# Side-chain swaps in a nanobody against a DUF1801 protein

The target is a DUF1801 domain-containing protein from Bacillales.

Target sequence: MNQQVTDYIQNITNESQVEVCKRIRQLIHENIPNVEEQVKYKQAFYSILGKQVCVYFPAKDWINVTLFQAANLEAPAGFFEKSDHADRKTIKIRNGKEFDFDVLAGLFKKLGEAQ

Starting nanobody, numbered sequentially rather than by an antibody scheme: EVQLVESGGGVVQPGGSLRLSCAASGFSLSFYGMHWVRQAPGKGPEWVSSISSLGKITLYADSVKGRFTISRDNSKNTLYLQMNSLRPEDTALYYCARTSYFDPAGARNLSLFRYSSQGTLVTVSS

The predicted pose of the binder on its target:
């Protein structure tokens, strides 16, 4: 676990967002073997052998999660934000709204299997 | 400290009903897939039922389908198992467990579960 990412998460002022980011971090490490984590571009940044896999950051009213190498990922309707980029999928975890972490975990598992 | 504490077991006649509870502390139940597992005297553990983190998907062992209902109340951080039409073969120590997330393909893989330490005893006597 990278202390830089630990500090990044702990410095988030919204406590509920801290807990969400801790959960995302846990799911990434459990499902994407050999992932490297760092803080880059003011984001929690995840890569394997120099290739981006996932980033997340706290916005004001949501946690923004972007999955890369994502062209073949599927999720229930409305789970991904609308995008013109076939190989990127964006998820917004809105403050105070119910969110299905089981779907997110499955997406991380598929990303890990593709590596 | 992560804890799971079961309650609601007891002695009941065949055809009777019981409702088991599993109270979680030290974590948010809503983040995890939850499961019931039972172990009859002298036998290995047997998967009973699973529920997804939001409760949208439930799975049951064939031996309990139609008689047992798994549910969760995330606002009370509690998992439930409603057991109806109980049979002597349902006699077992019942455990709740969590997984890191809900995966229907892995729901029956008991090695992935984090169990409570105690369980609650259900005895169905004819």
């Amino acid at each position: 676990m990278n202390q830089q990412v630990t500090d990044y998460i702990q410095n988030i002022t919204n406590e509920s967002q801290v807990e969400v980011c801790k959960r995302i971090r846990q799911l990434i490490h459990e499902n994407i073997p050999n992932v490297e984590e760092q803080v880059k571009y003011k984001q929690a940044f995840y890569s394997i052998l120099g290739k981006q896999v996932c980033v997340y950051f706290p916005a004001k009213d949501w946690i923004n999660v972007t999955l890369f190498q994502a062209a073949n990922l599927e999720a229930p309707a409305g789970f991904f934000e609308k995008s013109d980029h076939a190989d990127r999928k964006t998820i917004k975890i809105r403050n105070g709204k119910e969110f299905d972490f089981d779907v997110l975990a499955g997406l991380f598992k598929k990303l890990g299997e593709a590596q | 400290e992560v804890q799971l504490v079961e309650s609601g077991g007891g002695v009941v006649q065949p055809g009777g009903s019981l409702r088991l509870s599993c109270a979680a502390s030290g974590f948010s139940l809503s983040f995890y897939g939850m499961h019931w597992v039972r172990q009859a005297p002298g036998k290995g553990p047997e998967w009973v039922s699973s529920i997804s983190s939001l409760g949208k998907i439930t799975l049951y062992a064939d031996s309990v389908k139609g008689r047992f209902t798994i549910s969760r109340d995330n606002s009370k951080n509690t998992l439930y198992l409603q057991m109806n039409s109980l049979r002597p073969e349902d006699t077992a120590l019942y455990y709740c467990a969590r997984t890191s997330y809900f995966d229907p393909a892995g729901a029956r893989n008991l090695s992935l579960f984090r169990y409570s330490s105690q369980g609650t005893l259900v005895t169905v006597s004819s």

Every structure and binding outcome here is a computational prediction, and none comes from an experiment.

## Across the binding loops

Trial 1. Would Ser53Glu/Leu54Lys/Tyr101Arg leave the nanobody binding the target any differently from the starting design?

Prediction: Yes, more weakly. The swaps put two charges into the binder's second binding loop, CDR2, and trade an aromatic ring for a positive charge in CDR3. Neither this variant nor the start can be placed reliably on the target, so contacts cannot explain the drop. The start remains the running best.

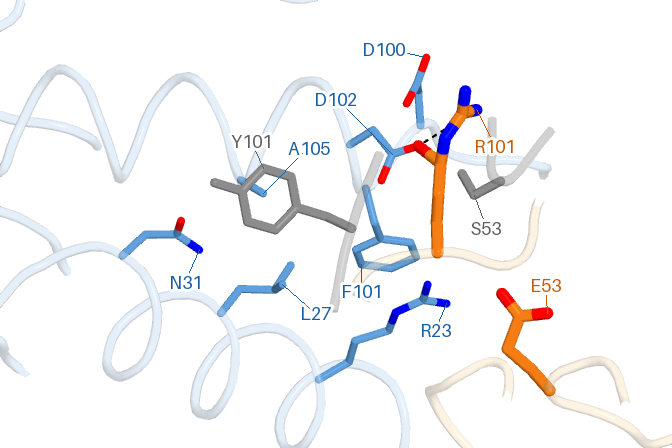
Tyr101Arg and Ser53Glu near target Leu27, Asn31, Asp100 and Asp102, with old side chains gray, new ones orange and target residues blue. These views use one predicted model apiece and draw its polar contacts as dashes; a bond that most other predictions lack is treated as absent in the text.

Trial 2. Is binding gained or reduced with Ser100Arg/Phe102Ser?

Prediction: Reduced. CDR3 acquires a long, charged side chain and gives up a hydrophobic ring. The binding geometry is still uncertain, and either swap could be responsible.

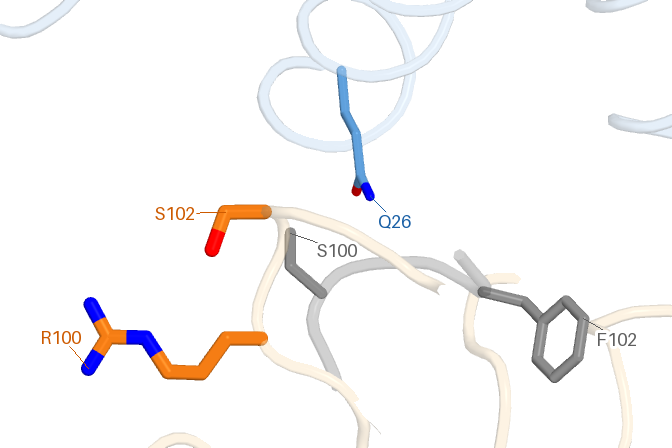
Ser100Arg/Phe102Ser with target Gln26, the old binder superimposed on the new pose.

Trial 3. Does Phe31Val/Gly33Ser compromise recognition of the target?

Prediction: Yes, recognition is compromised. In CDR1, valine offers less surface to bury than phenylalanine, and serine allows fewer backbone shapes than glycine. Either might matter, but there is no dependable complex in which to check.

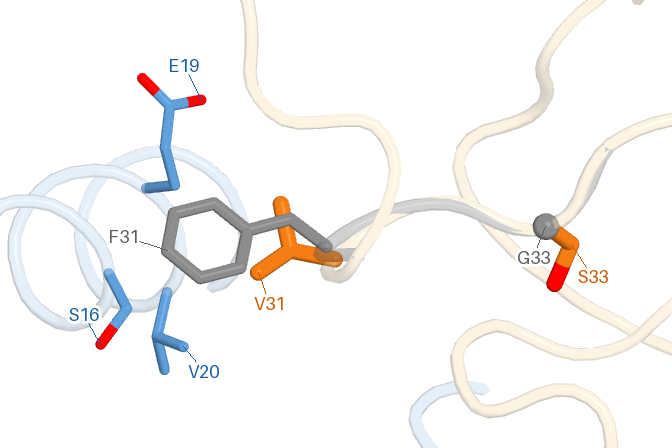
Phe31Val/Gly33Ser with target Ser16, Glu19 and Val20, the old binder superimposed on the new pose.

Trial 4. Would Ser100Trp alone make the nanobody bind any differently from the running best?

Prediction: Yes, more weakly. No contacts can be trusted before or after. Still, this single swap suggests that simply adding hydrophobic bulk at binder position 100 is not enough.

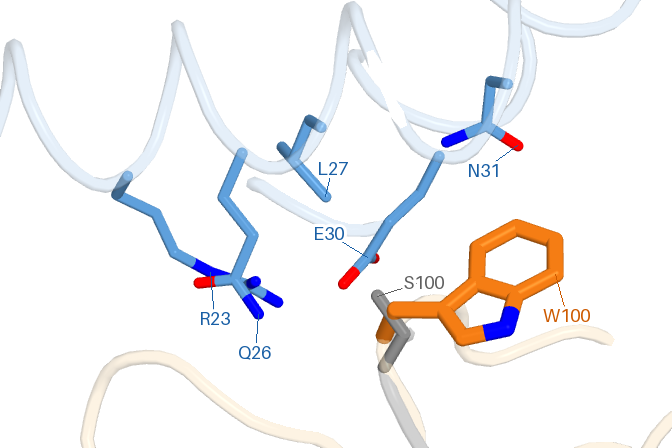
Ser100Trp among target Arg23, Gln26, Leu27, Glu30 and Asn31.

Trial 5. Do we gain or lose binding with Thr58Ile/Ser100Thr?

Prediction: We lose some. Binder position 58, at the edge of CDR2, loses its hydroxyl, while position 100 keeps its own and adds a methyl group. The nanobody's placement remains unresolved, leaving the cause open.

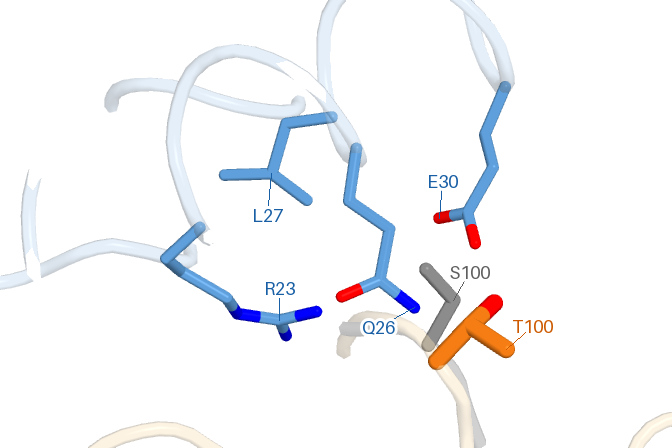
Ser100Thr with target Arg23, Gln26, Leu27 and Glu30.

Trial 6. Does recognition suffer with Ser52Asp/Leu54Phe?

Prediction: Yes, it suffers. CDR2 takes on a negative charge and an aromatic ring, and again there are no reliable contacts to interpret. The running best is still the starting design.

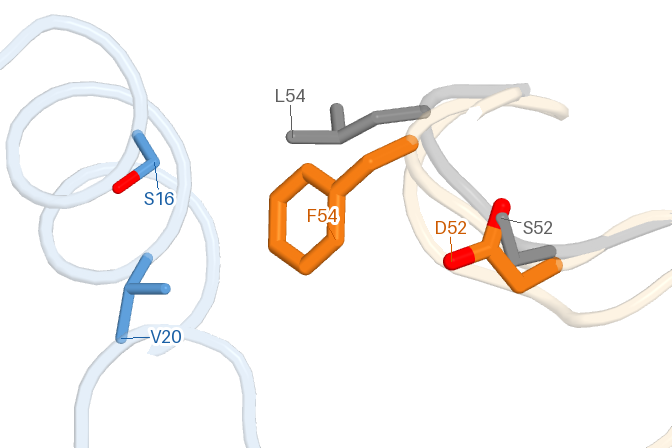
Ser52Asp/Leu54Phe with target Ser16 and Val20, the old binder superimposed on the new pose.

Trial 7. Would Ser100Ile/Gly106Arg change how tightly the nanobody holds the target?

Prediction: Yes, it binds more strongly, and a credible complex emerges. Binder Ile100 packs against target Gln26 and Glu30 and makes a backbone hydrogen bond to target Arg23, all in a helix. Binder Arg106 lies near target Lys109, a pairing of like charges that offers no obvious benefit.

Isoleucine therefore seems the likelier contributor, though neither swap is tested alone. It may suit this spot because it is nonpolar, unlike serine, threonine and arginine, yet more compact than tryptophan. Even polar target residues have carbon stems for it to rest on. Both swaps enter the running best.

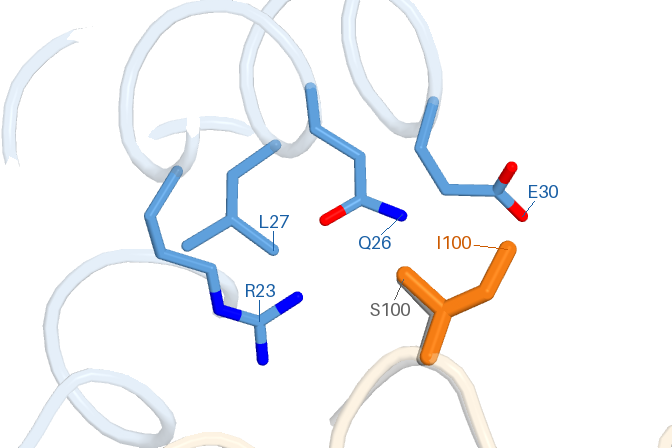
Ser100Ile with target Arg23, Gln26, Leu27 and Glu30.

## The CDR1 and CDR3 surface

Trial 8. Is binding gained or reduced with Leu29Phe/Phe113Leu?

Prediction: Neither; it is essentially unchanged. Neither binder position keeps a consistent contact with the target, before or after, which may be why exchanging one hydrophobic residue for another is tolerated. The swaps are not kept.

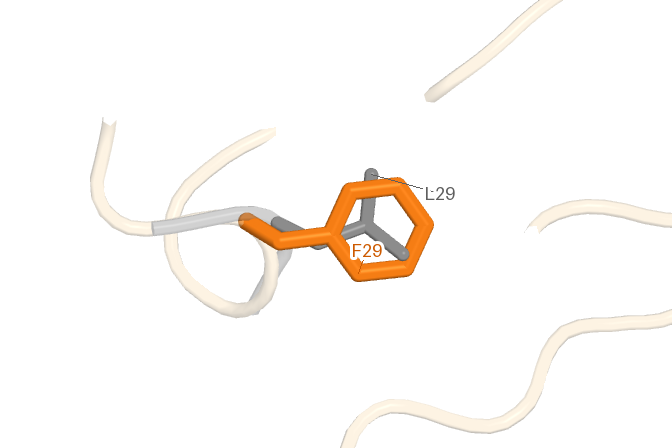
Leu29Phe, with no target residue near enough to draw.

Trial 9. Does Phe31Trp/Tyr101Trp compromise recognition of the target?

Prediction: Yes, severely. In the running best, binder Phe31 lies against target Glu19, Arg23 and Phe101, with a backbone hydrogen bond to that arginine. Binder Tyr101 rests on target Leu27, Asn31 and Ala105 and hydrogen-bonds to the asparagine. With both tryptophans, the nanobody no longer docks convincingly. The larger rings may not fit, but we cannot tell which does the damage.

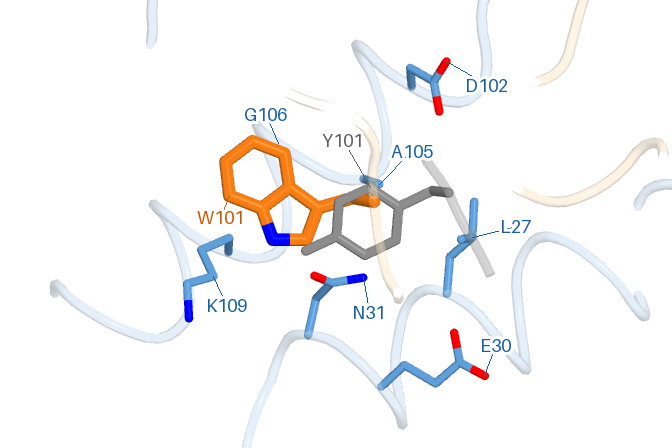
Tyr101Trp with target residues including Leu27, Asn31, Ala105 and Lys109.

Trial 10. Would Phe31Gln/Ile100Asn leave the nanobody binding any differently from the running best?

Prediction: Yes, far more weakly. Polar amides replace the binder's ring against target Glu19, Arg23 and Phe101 and its branched hydrocarbon against target Gln26 and Glu30. No well-defined complex remains. Amides are costly to bury without hydrogen-bond partners, a plausible problem at either position.

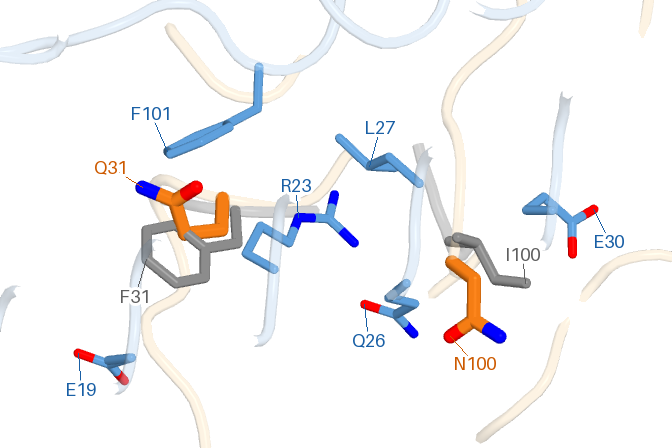
Phe31Gln/Ile100Asn overlaid on the earlier pose, with target Glu19, Arg23, Gln26, Glu30 and Phe101.

Trial 11. Is binding gained or reduced with Tyr32Phe?

Prediction: Greatly reduced. Binder Tyr32 packs against target Arg23, and although phenylalanine keeps the ring, the variant has no reliable placement. The only thing removed is a hydroxyl, so we can suspect a polar role for it, but the packing contact alone does not explain so large a loss. Tyrosine stays.

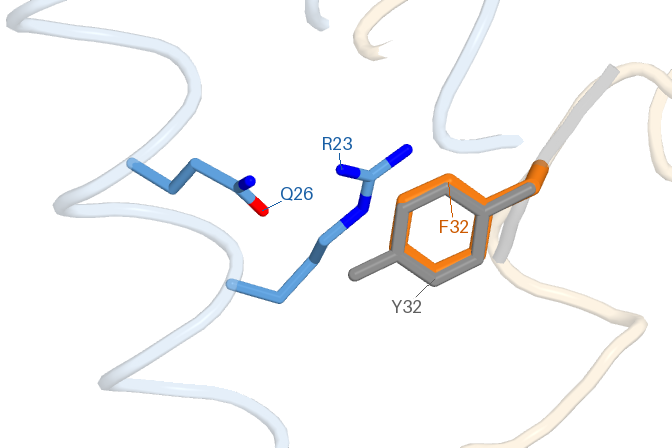
Tyr32Phe overlaid on the earlier pose, with target Arg23 and Gln26.

Trial 12. Does Arg114Asp compromise recognition of the target?

Prediction: No, recognition improves. Binder Arg114, near the end of CDR3, has no lasting target contact, and the aspartate only grazes target Gln26. The larger changes lie elsewhere. Binder Ser28 gains backbone and side-chain hydrogen bonds to target Glu19, and binder Phe31 now reaches target Val20. In exchange, binder Tyr101 loses its packing with target Leu27 and its hydrogen bond to target Asn31, while binder Phe102 loses a backbone hydrogen bond to target Asp102.

The charge reversal may thus act indirectly, seating the nanobody in a way that favors CDR1. It joins the running best.

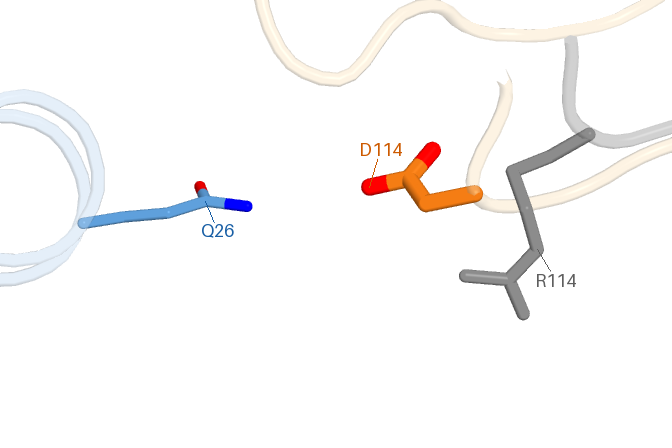
Arg114Asp beside target Gln26.

## Around the target's acidic loop

Trial 13. Would Phe31Asp/Leu54Lys make the nanobody bind any differently from the running best?

Prediction: Yes, much more weakly. Binder Phe31 covers target Glu19, Val20, Arg23 and Phe101, while binder Leu54 leans on target loop residues Glu98 and Asp100. After the swaps, the complex is no longer credible. Lysine might seem a natural partner for that acidic loop, but any benefit is hidden here. The aspartate removes a ring and could repel target Glu19, though the two effects cannot be separated.

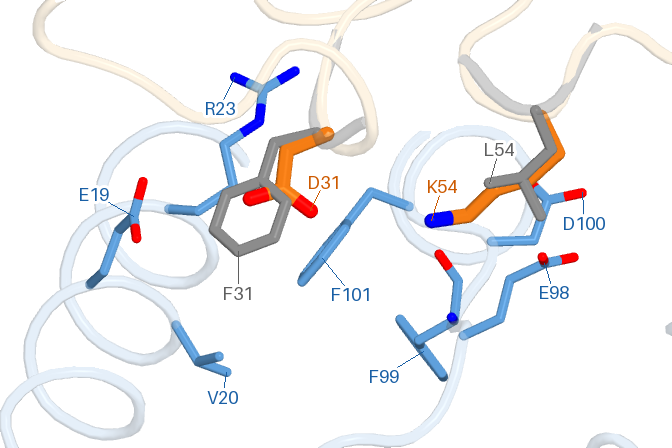
Phe31Asp/Leu54Lys overlaid on the earlier pose, with target Glu19, Val20, Arg23 and Glu98 through Phe101.

Trial 14. Do we gain or lose binding with Leu54Asp alone?

Prediction: We lose a great deal. A carboxylate replaces the leucine that lies against target Glu98 and Asp100, and the nanobody finds no dependable position. This swap stands alone, so the loss belongs to it. Repulsion between acids, together with lost packing, is the likely reason.

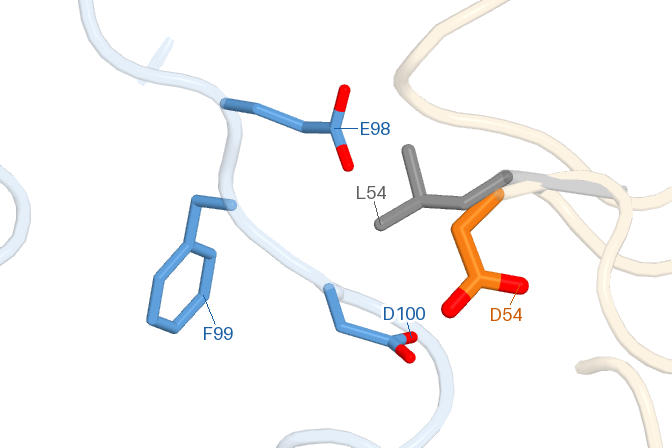
Leu54Asp overlaid on the earlier pose, with target Glu98, Phe99 and Asp100.

Trial 15. Does recognition suffer with Ser52His?

Prediction: Yes, badly. Binder Ser52 only brushes target Asp102, whereas histidine forms a hydrogen bond to target Asp100. Binder Phe102 also recovers its backbone hydrogen bond to target Asp102. However, binder Ser53 loses its own backbone bond to that residue, and the salt bridge from binder Asp103 to target Lys109 breaks. The bulkier side chain may shift the loops, so that a new hydrogen bond costs more than it brings. Serine stays.

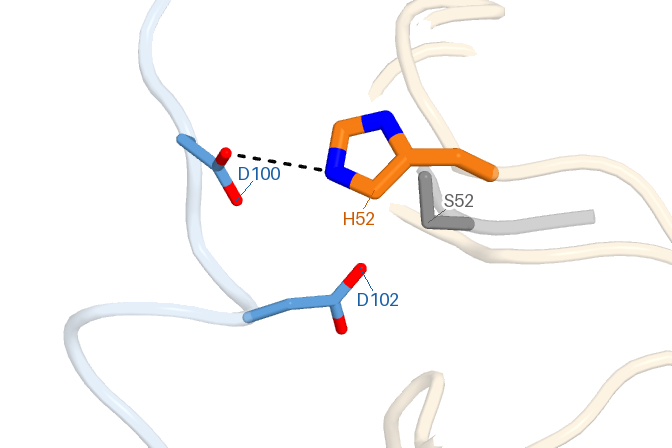
Ser52His with target Asp100 and Asp102.

## CDR3 and the target helices

Trial 16. Would Tyr101Ser/Ala105Ser/Ser111Gly leave the nanobody binding any differently from the running best?

Prediction: Yes, far more strongly. Binder Tyr101 packs against target Asn31 and Ala105 but has lacked its hydrogen bond since trial 12. Serine restores a bond to target Asn31, and binder Ile100 picks up the packing against target Gln26 seen in trial 7. Binder positions 105 and 111 make no persistent target contact before or after.

A small polar residue at binder position 101 may let CDR3 settle better, which would fit the poorer variants containing arginine or tryptophan there. The other two swaps could also reshape the loop, so the credit belongs to the set. All three are kept.

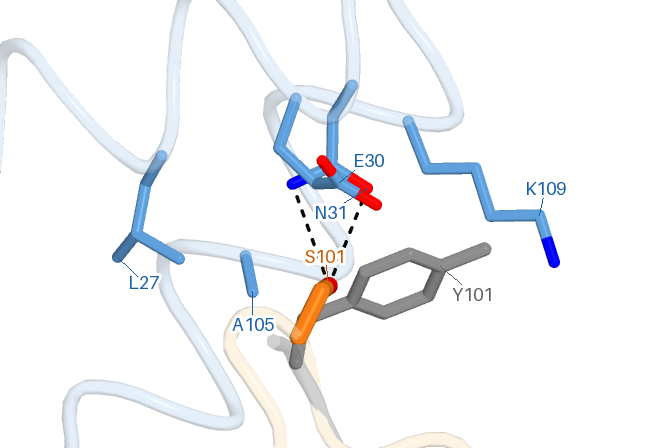
Tyr101Ser with target Leu27, Glu30, Asn31, Ala105 and Lys109.

## The whole interface

The best design overall carries Ser100Ile/Tyr101Ser/Ala105Ser/Gly106Arg/Ser111Gly/Arg114Asp. It is predicted to bind far better than the start, and its interface is modelled with confidence.

Final sequence: EVQLVESGGGVVQPGGSLRLSCAASGFSLSFYGMHWVRQAPGKGPEWVSSISSLGKITLYADSVKGRFTISRDNSKNTLYLQMNSLRPEDTALYYCARTISFDPSRARNLGLFDYSSQGTLVTVSS

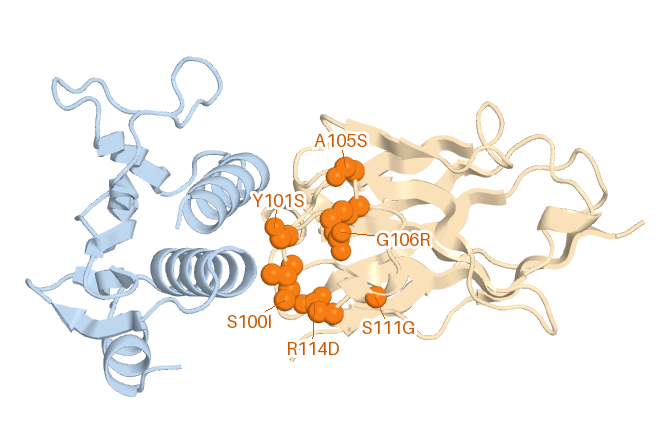
The final complex, with the target pale blue, the binder pale orange and side chains that differ from the start as orange spheres.

So what does this target want from a binder? Along the target's helical stretch from Glu19 to Asn31, the predictions favor closely fitted packing flanked by small hydrogen-bonding residues. Binder Phe31 and Ile100 supply the packing, while binder Ser28 and Ser101 bond to target Glu19 and Asn31, respectively. Binder Tyr32 rests on target Arg23 and, in the final model, hydrogen-bonds to target Gln26, which may explain why phenylalanine cannot replace it.

Around the acidic loop, the favored design keeps a small Ser52, and its Leu54 lies against target Glu98 and Asp100. Binder Ser53 hydrogen-bonds to target Asp102, and binder Phe102 packs against the same residue. Salt bridges join binder Lys56 to target Asp100 and binder Asp103 to target Lys109, though neither binder residue is swapped in any trial. At the periphery, aspartate is favored over arginine at binder position 114.

The clearest predicted liabilities in the binder are aspartate at 54, histidine at 52, tryptophan at 100 and loss of the hydroxyl at 32. With less certainty, because those swaps come in combinations, the predictions also argue against replacing binder Phe31, making position 100 polar, or putting a bulky side chain at 101.